Editing a minibinder against a Cytophagales kinase

The target is a kinase from Cytophagales.

Target sequence: MIVIVFGLPGSGKSFFASRLASFINGDYVNSDQIRLKMFKERKYTEEEKEMVYHTMLDMAKDAHLKKTNLVIDATFYKQALRQLYQEAIDKDLYFIEVIARKNVIKKRLSLPRTFSEADFKVYKKIKKEWEPMEEKHLVLESTNENIGEMLDRAALHLPFKP

Starting binder: SEMSAAEARRLLEELVALVREILELMERLGVTSTRDYFREVREWLSEELARPEPPSEEAVERMEVILGYARRVRRELRAAQ

This is the structural model for those sequences.
């Protein structure tokens, strides 16, 4: 199965997504890691975004064909980005949105992060441009204390079997 | 398991050949989309080829991601030929 874990920068999506990938015995792909590998200098242009999302889409299509599990961790803040995946993968594709309170996000983005170059300015830009996902999907609030509850809810939502 | 030095060298050589083909196809077809990107990748691959050491784990990870994207681009260029 392919699981898209999405949300604003600093929402806690990466912490959740990496643990979800381990939990379902799947691979983990993070758009910030892909961007760091693809580009020596990252300009965050529309062309660069298209290259990153198409690269991750090809990974998802390969996993879907091979019947392996993959978790993709990225913002997916535009409807067109989500639709690109929905049109290419006809089944076993799931969306999980991770949210957090603004003050939690602001505190998280004030600290150094391993792969993300996002700061609170980037957060505000993405939030301004955010296009809500209208289709029914799982929404999880991340706090500093609830990773176990988030994983339990994802387990009930997703059709995986040990 | 981690890739051996010989496997890392084969990956490097495969990607060099692929990027060369892409740039040749782009020139022949008049395609400019992502051309500067592949020129920058070619420069980086030339630097890696010049090193006496095998590619690092970090370089291998980068090459694997770029290889996947480049195979998509070559497929699209060949279909347009």
């Amino acid at each position: 199965m392919i699981v898209i874990v999405f949300g604003l920068p600093g929402s806690g999506k990466s912490f959740f997504a990496s643990r979800l990938a381990s939990f379902i015995n799947g691979d983990y792909v993070n758009s910030d890691q892909i961007r760091l590998k693809m580009f020596k200098e990252r300009k965050y242009t529309e062309e660069e975004k298209e290259m990153v999302y198409h690269t991750m889409l090809d990974m998802a299509k390969d996993a879907h064909l091979k019947k392996t599990n993959l978790v993709i961790d990225a913002t997916f803040y535009k409807q067109a980005l989500r639709q690109l995946y929905q049109e290419a993968i006809d089944k076993d594709l799931y969306f999980i949105e991770v949210i957090a309170r603004k003050n939690v996000i602001k505190k998280r983005l004030s600290l150094p992060r391993t792969f993300s170059e996002a700061d609170f300015k980037v957060y505000k830009k993405i939030k301004k441009e955010w296009e809500p996902m209208e289709e029914k999907h799982l929404v999880l609030e991340s706090t500093n204390e609830n990773i176990g509850e988030m994983l339990d809810r994802a387990a009930l939502h997703l059709p995986f079997k040990p | 398991s981690e890739m051996s030095a010989a496997e890392a060298r084969r990956l490097l050589e495969e990607l060099v050949a692929l990027v060369r083909e892409i740039l040749e196809l782009m020139e022949r077809l008049g395609v400019t989309s992502t051309r500067d990107y592949f020129r920058e990748v070619r420069e980086w691959l030339s630097e890696e080829l010049a090193r006496p050491e095998p590619p690092s784990e970090e370089a291998v990870e980068r090459m694997e991601v770029i290889l996947g994207y480049a195979r998509r681009v070559r497929r699209e260029l060949r279909a347009a030929q």

All structures and effects on binding described here come from computer prediction, not from laboratory measurement.

The first round makes R62Y in the binder's third helix, and predicted binding is far weaker. The arginine lies against target K37 and donates a hydrogen bond to its backbone. With tyrosine, the binder no longer settles into a reliable position on the target. A rigid ring may be unable to follow the path of the slender, flexible arginine. The starting design remains the running best.

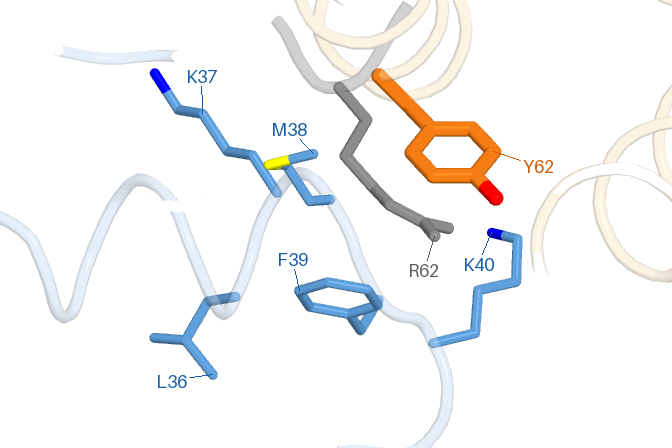
R62Y beside target K37, M38 and F39, with the old side chain in gray, the new one in orange and target residues in blue. Throughout, dashed lines are the polar contacts of just the one model drawn; the discussion ignores those that don't recur across predictions.

With R72Q, further along the same helix, the modelled interaction gets weaker. Binder R72 rests on target H54 and forms a salt bridge with D58, whereas the shorter, neutral glutamine only grazes them. Binder V65 also loses touch with target M38. A new salt bridge between binder E47 and target K40 does not make up the difference, which suggests that reach and positive charge are useful at position 72.

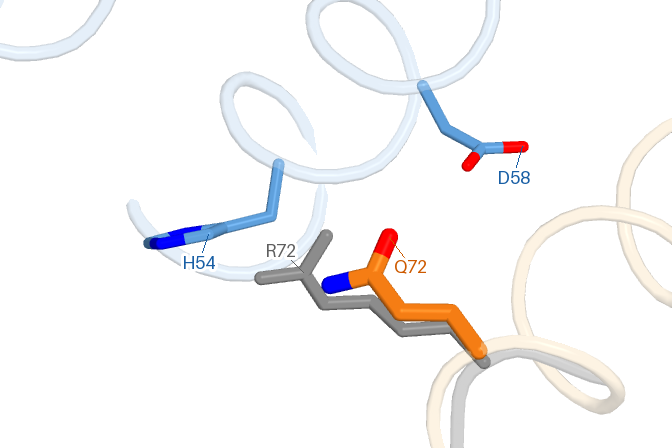
R72Q with target H54 and D58.

E64Q, also in the third helix, leaves predicted binding about the same. Neither side chain keeps a lasting contact with the target, so the lost charge has no partner to miss. The bridge from binder E47 to target K40 appears again, with no evident benefit, and the edit is not kept.

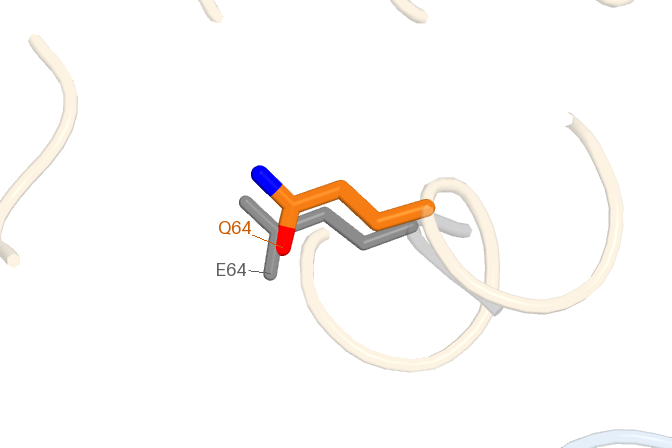
E64Q, with no target residue near enough to be drawn.

The next round combines E61D/R62L/R72F, and the predicted effect is strongly negative. In the running best, binder E61 lies along target K37 and pairs with its charge. Aspartate keeps the negative charge on a shorter arm, leucine cannot make the side-chain hydrogen bond of R62, and phenylalanine offers no charge to target D58. The variant has no dependable bound arrangement, and the damage cannot be divided among the edits.

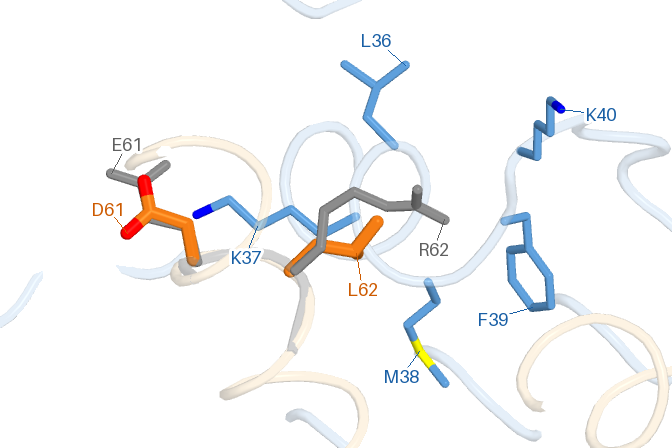
R62L and E61D near target K37 and M38, with the variant laid onto the earlier design's pose.

E61S/R62L/Y69A scores far below the running best in predicted binding. Binder Y69, in the third helix, normally covers target M38 and M51, whose flexible, sulfur-bearing side chains suit an aromatic ring. Alanine removes that ring, while the other edits take away the polar groups that engage target K37. The model cannot place this binder with confidence, perhaps because polar and nonpolar anchors go together.

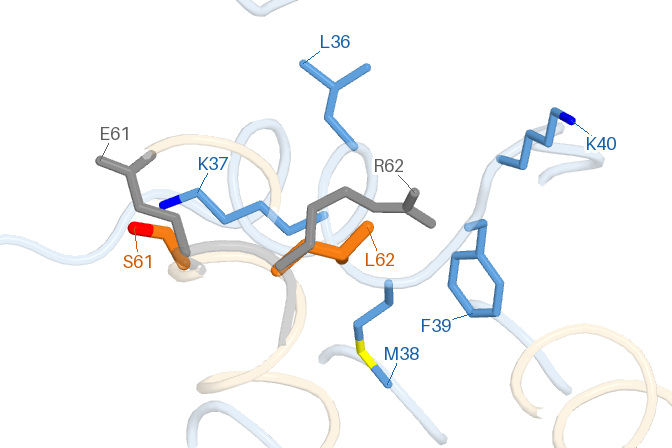
R62L and E61S near target K37 and M38, with the variant laid onto the earlier design's pose.

V65F alone makes the modelled interaction much weaker. Binder V65 sits in the third helix, nestled against target I34, K37 and M38. Phenylalanine is also hydrophobic, yet no convincing complex emerges with it. The likely reason is size: a space that fits valine may not admit a ring without pushing the helix away.

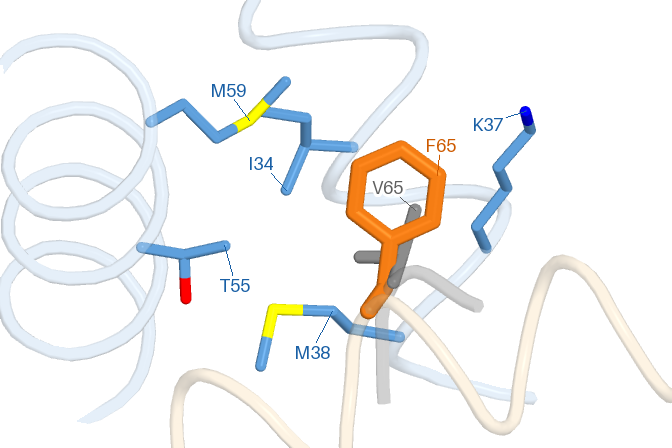
V65F among target I34, K37, M38, T55 and M59.

For E61Y/V65L/Y69W, predicted binding is far weaker. Binder Y61 still leans on target K37 but cannot form the salt bridge. L65 keeps the valine's partners and extends to target T55 and M59, while W69 stays on M51, gains H54 and leaves M38. Touching more of the target does not ensure a better fit. The lost charge pair, the extra bulk or both could be responsible.

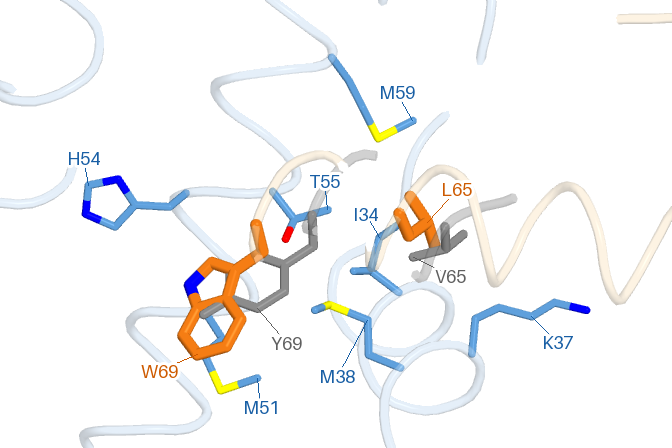
V65L and Y69W with target I34, K37, M38, M51, H54, T55 and M59.

The predicted effect of Y37F/E61K/Y69Q is strongly negative. Binder Y37, in the second helix, packs against target F39 and M51 and hydrogen-bonds to the backbone of M38. Phenylalanine keeps the packing and adds M38, but lacks the hydroxyl for that bond. Binder K61 loses contact with target K37, whose charge it now shares. Q69 retains M38 and M51, reaches H54 and T55, and hydrogen-bonds to D58.

The neighbours shift too. Binder R62 gains a hydrogen bond to the target M38 backbone but stops packing against K37, V65 leaves I34, and R72 loses its bridge to D58. With so much rearranged, no single edit can be blamed.

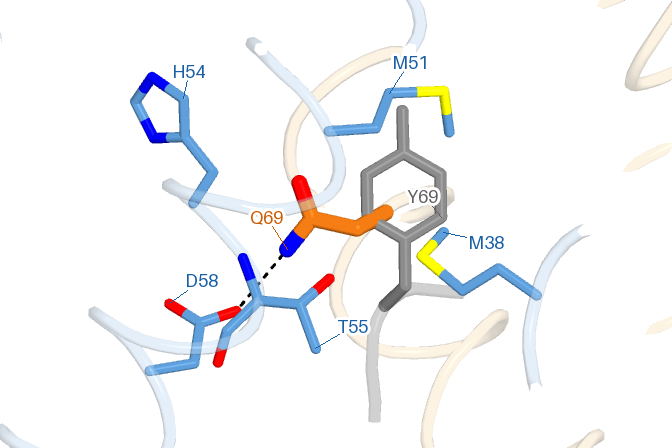
Y69Q with target M38, M51, H54, T55 and D58.

E61H scores below the running best in predicted binding. Glutamate offers target K37 both packing and an opposite charge, while the largely neutral histidine only brushes it. Because this edit stands alone, it gives more direct support for an acidic side chain at binder position 61.

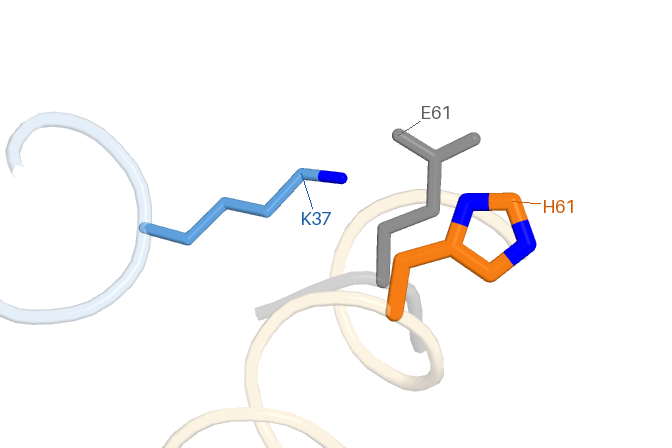
E61H beside target K37.

With Y37K in the binder, the modelled interaction gets much weaker. The ring that meets target F39 and M51 disappears, along with its hydrogen bond to the M38 backbone, and the binder's placement becomes uncertain. A thin, charged lysine is probably a poor cover for this nonpolar patch.

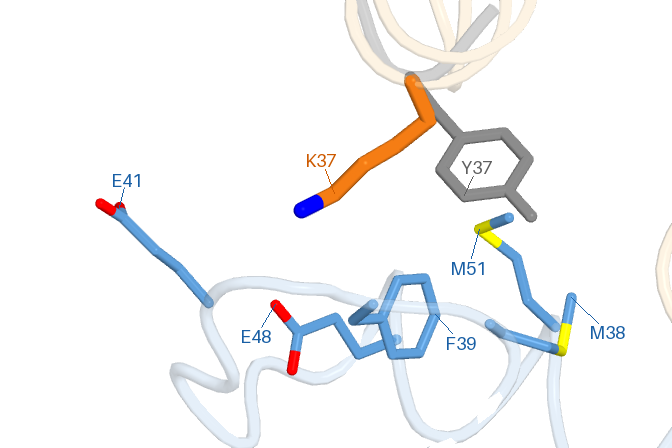
Binder edit Y37K near target M38, F39, E41, E48 and M51.

R62Q makes no appreciable difference to predicted binding. Glutamine still lies against target K37, though the hydrogen bond to its backbone is gone. That bond and the positive charge therefore seem dispensable, and the large loss with tyrosine more likely reflects shape. The starting design is still the running best.

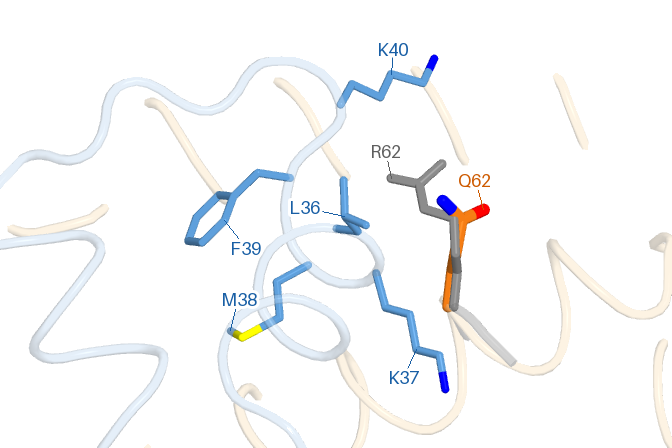
R62Q beside target K37, M38 and F39.

E13R/V31A/T34K has a positive predicted effect. Binder positions 13, in the first helix, and 31, in the following loop, have no lasting target contact before or after. In that same loop, T34 only skims target E47 and M51, whereas K34 lays its long chain against both and forms a salt bridge with E50. The lysine is the most plausible source of the gain, although it is not tested alone. All three edits are carried forward in the new running best.

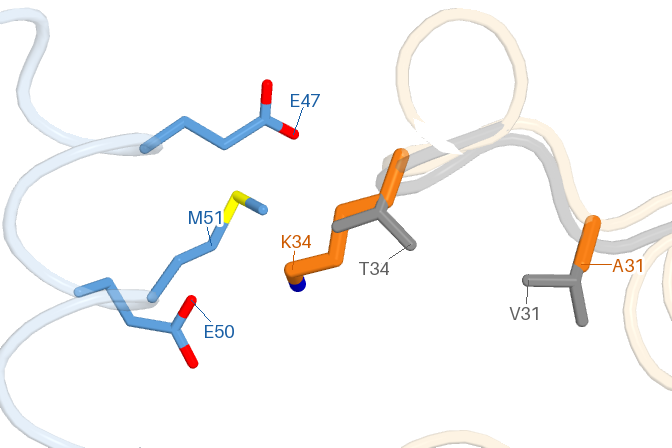
T34K and V31A, with target E47, E50 and M51.

Against that design, predicted binding is far weaker for K34Y/R62Y/V65S. Tyrosine at binder position 34 gives up the charge that pairs with target E50, and serine at 65 puts a small polar group where valine meets target I34 and M38. No trustworthy binding position is found. R62Y has already had that effect by itself, so the round says little about the other two edits.

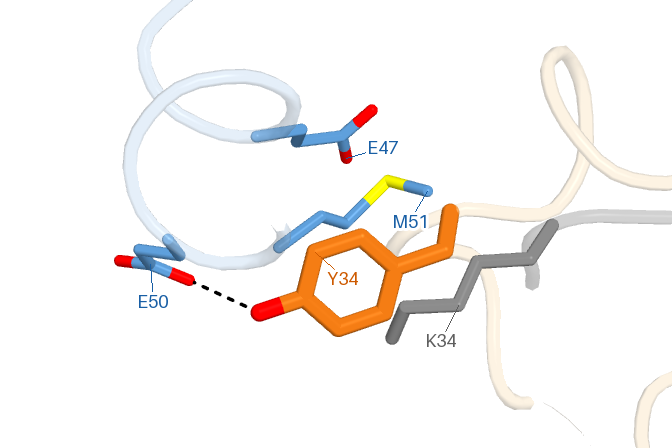
K34Y near target E47, E50 and M51.

With Y37W, the modelled interaction gets stronger. Like tyrosine, binder W37 hydrogen-bonds to the target M38 backbone and packs against F39 and M51, and it now lies against M38 as well. Tryptophan combines a ring NH donor with a broader aromatic face, which probably lets it cover more of the patch while preserving the bond. The edit joins the running best.

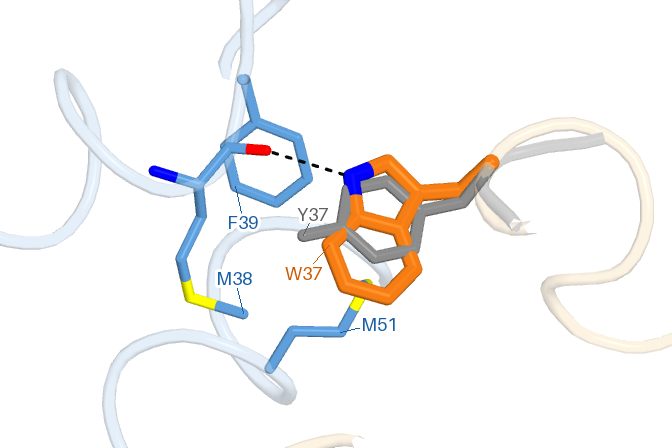
Y37W against target M38, F39 and M51.

S33D, in the binder loop next to K34, scores below the running best in predicted binding. Serine makes only glancing contact with target E47, but aspartate brings a negative charge close to both E47 and E50. Repulsion is the likely cause, and the edit is dropped.

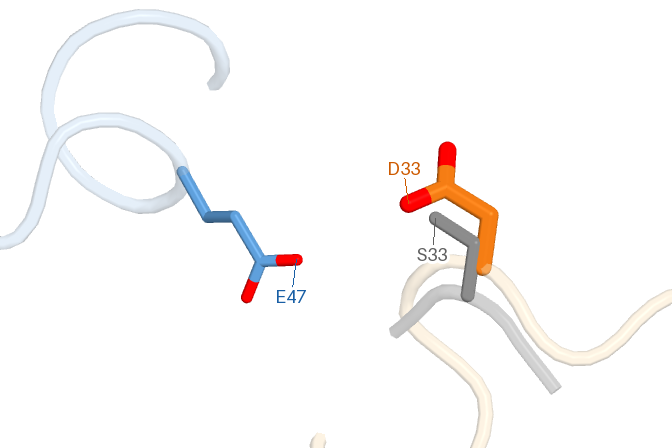
S33D beside target E47.

The best design overall carries E13R/V31A/T34K/Y37W. Its predicted binding is stronger than that of the start, and its interface is modelled with confidence.

Final binder: SEMSAAEARRLLRELVALVREILELMERLGATSKRDWFREVREWLSEELARPEPPSEEAVERMEVILGYARRVRRELRAAQ

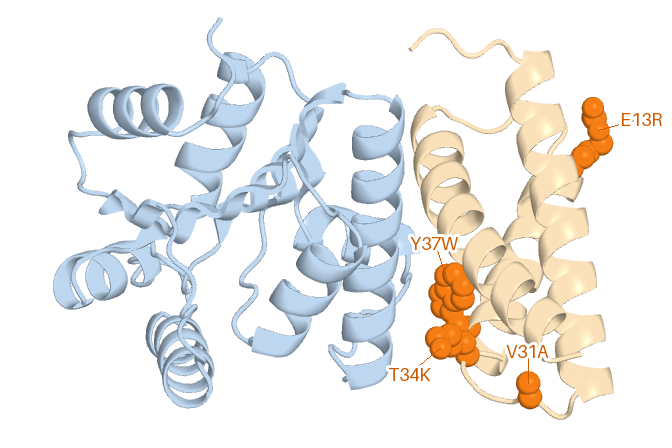
The whole final complex, with the target in pale blue, the binder in pale orange and the side chains that differ from the start as orange spheres.

The predictions favor a binder that covers the target's nonpolar patch of I34, M38, F39 and M51 with side chains of fitting size. Binder position 37 does best with a large aromatic that can donate a hydrogen bond to the target M38 backbone, and poorly with lysine. Position 65 suits the compact valine, with a bulky ring to be avoided. Tyrosine at 69 covers both target methionines, although its replacements are tested only alongside other edits.

Around that patch, the predictions favor complementary charges: lysine at binder position 34 for target E50, and arginine at 72 for target H54 and D58, even though it lies near target K61 in the final model. Glutamate is preferred to histidine at binder position 61, though its bridge to target K37 is not among the final design's steady contacts. Position 62 accepts a flexible polar chain, arginine or glutamine, against target K37, while tyrosine is disfavored. Negative charge is best kept away from binder position 33, which faces target E47 and E50.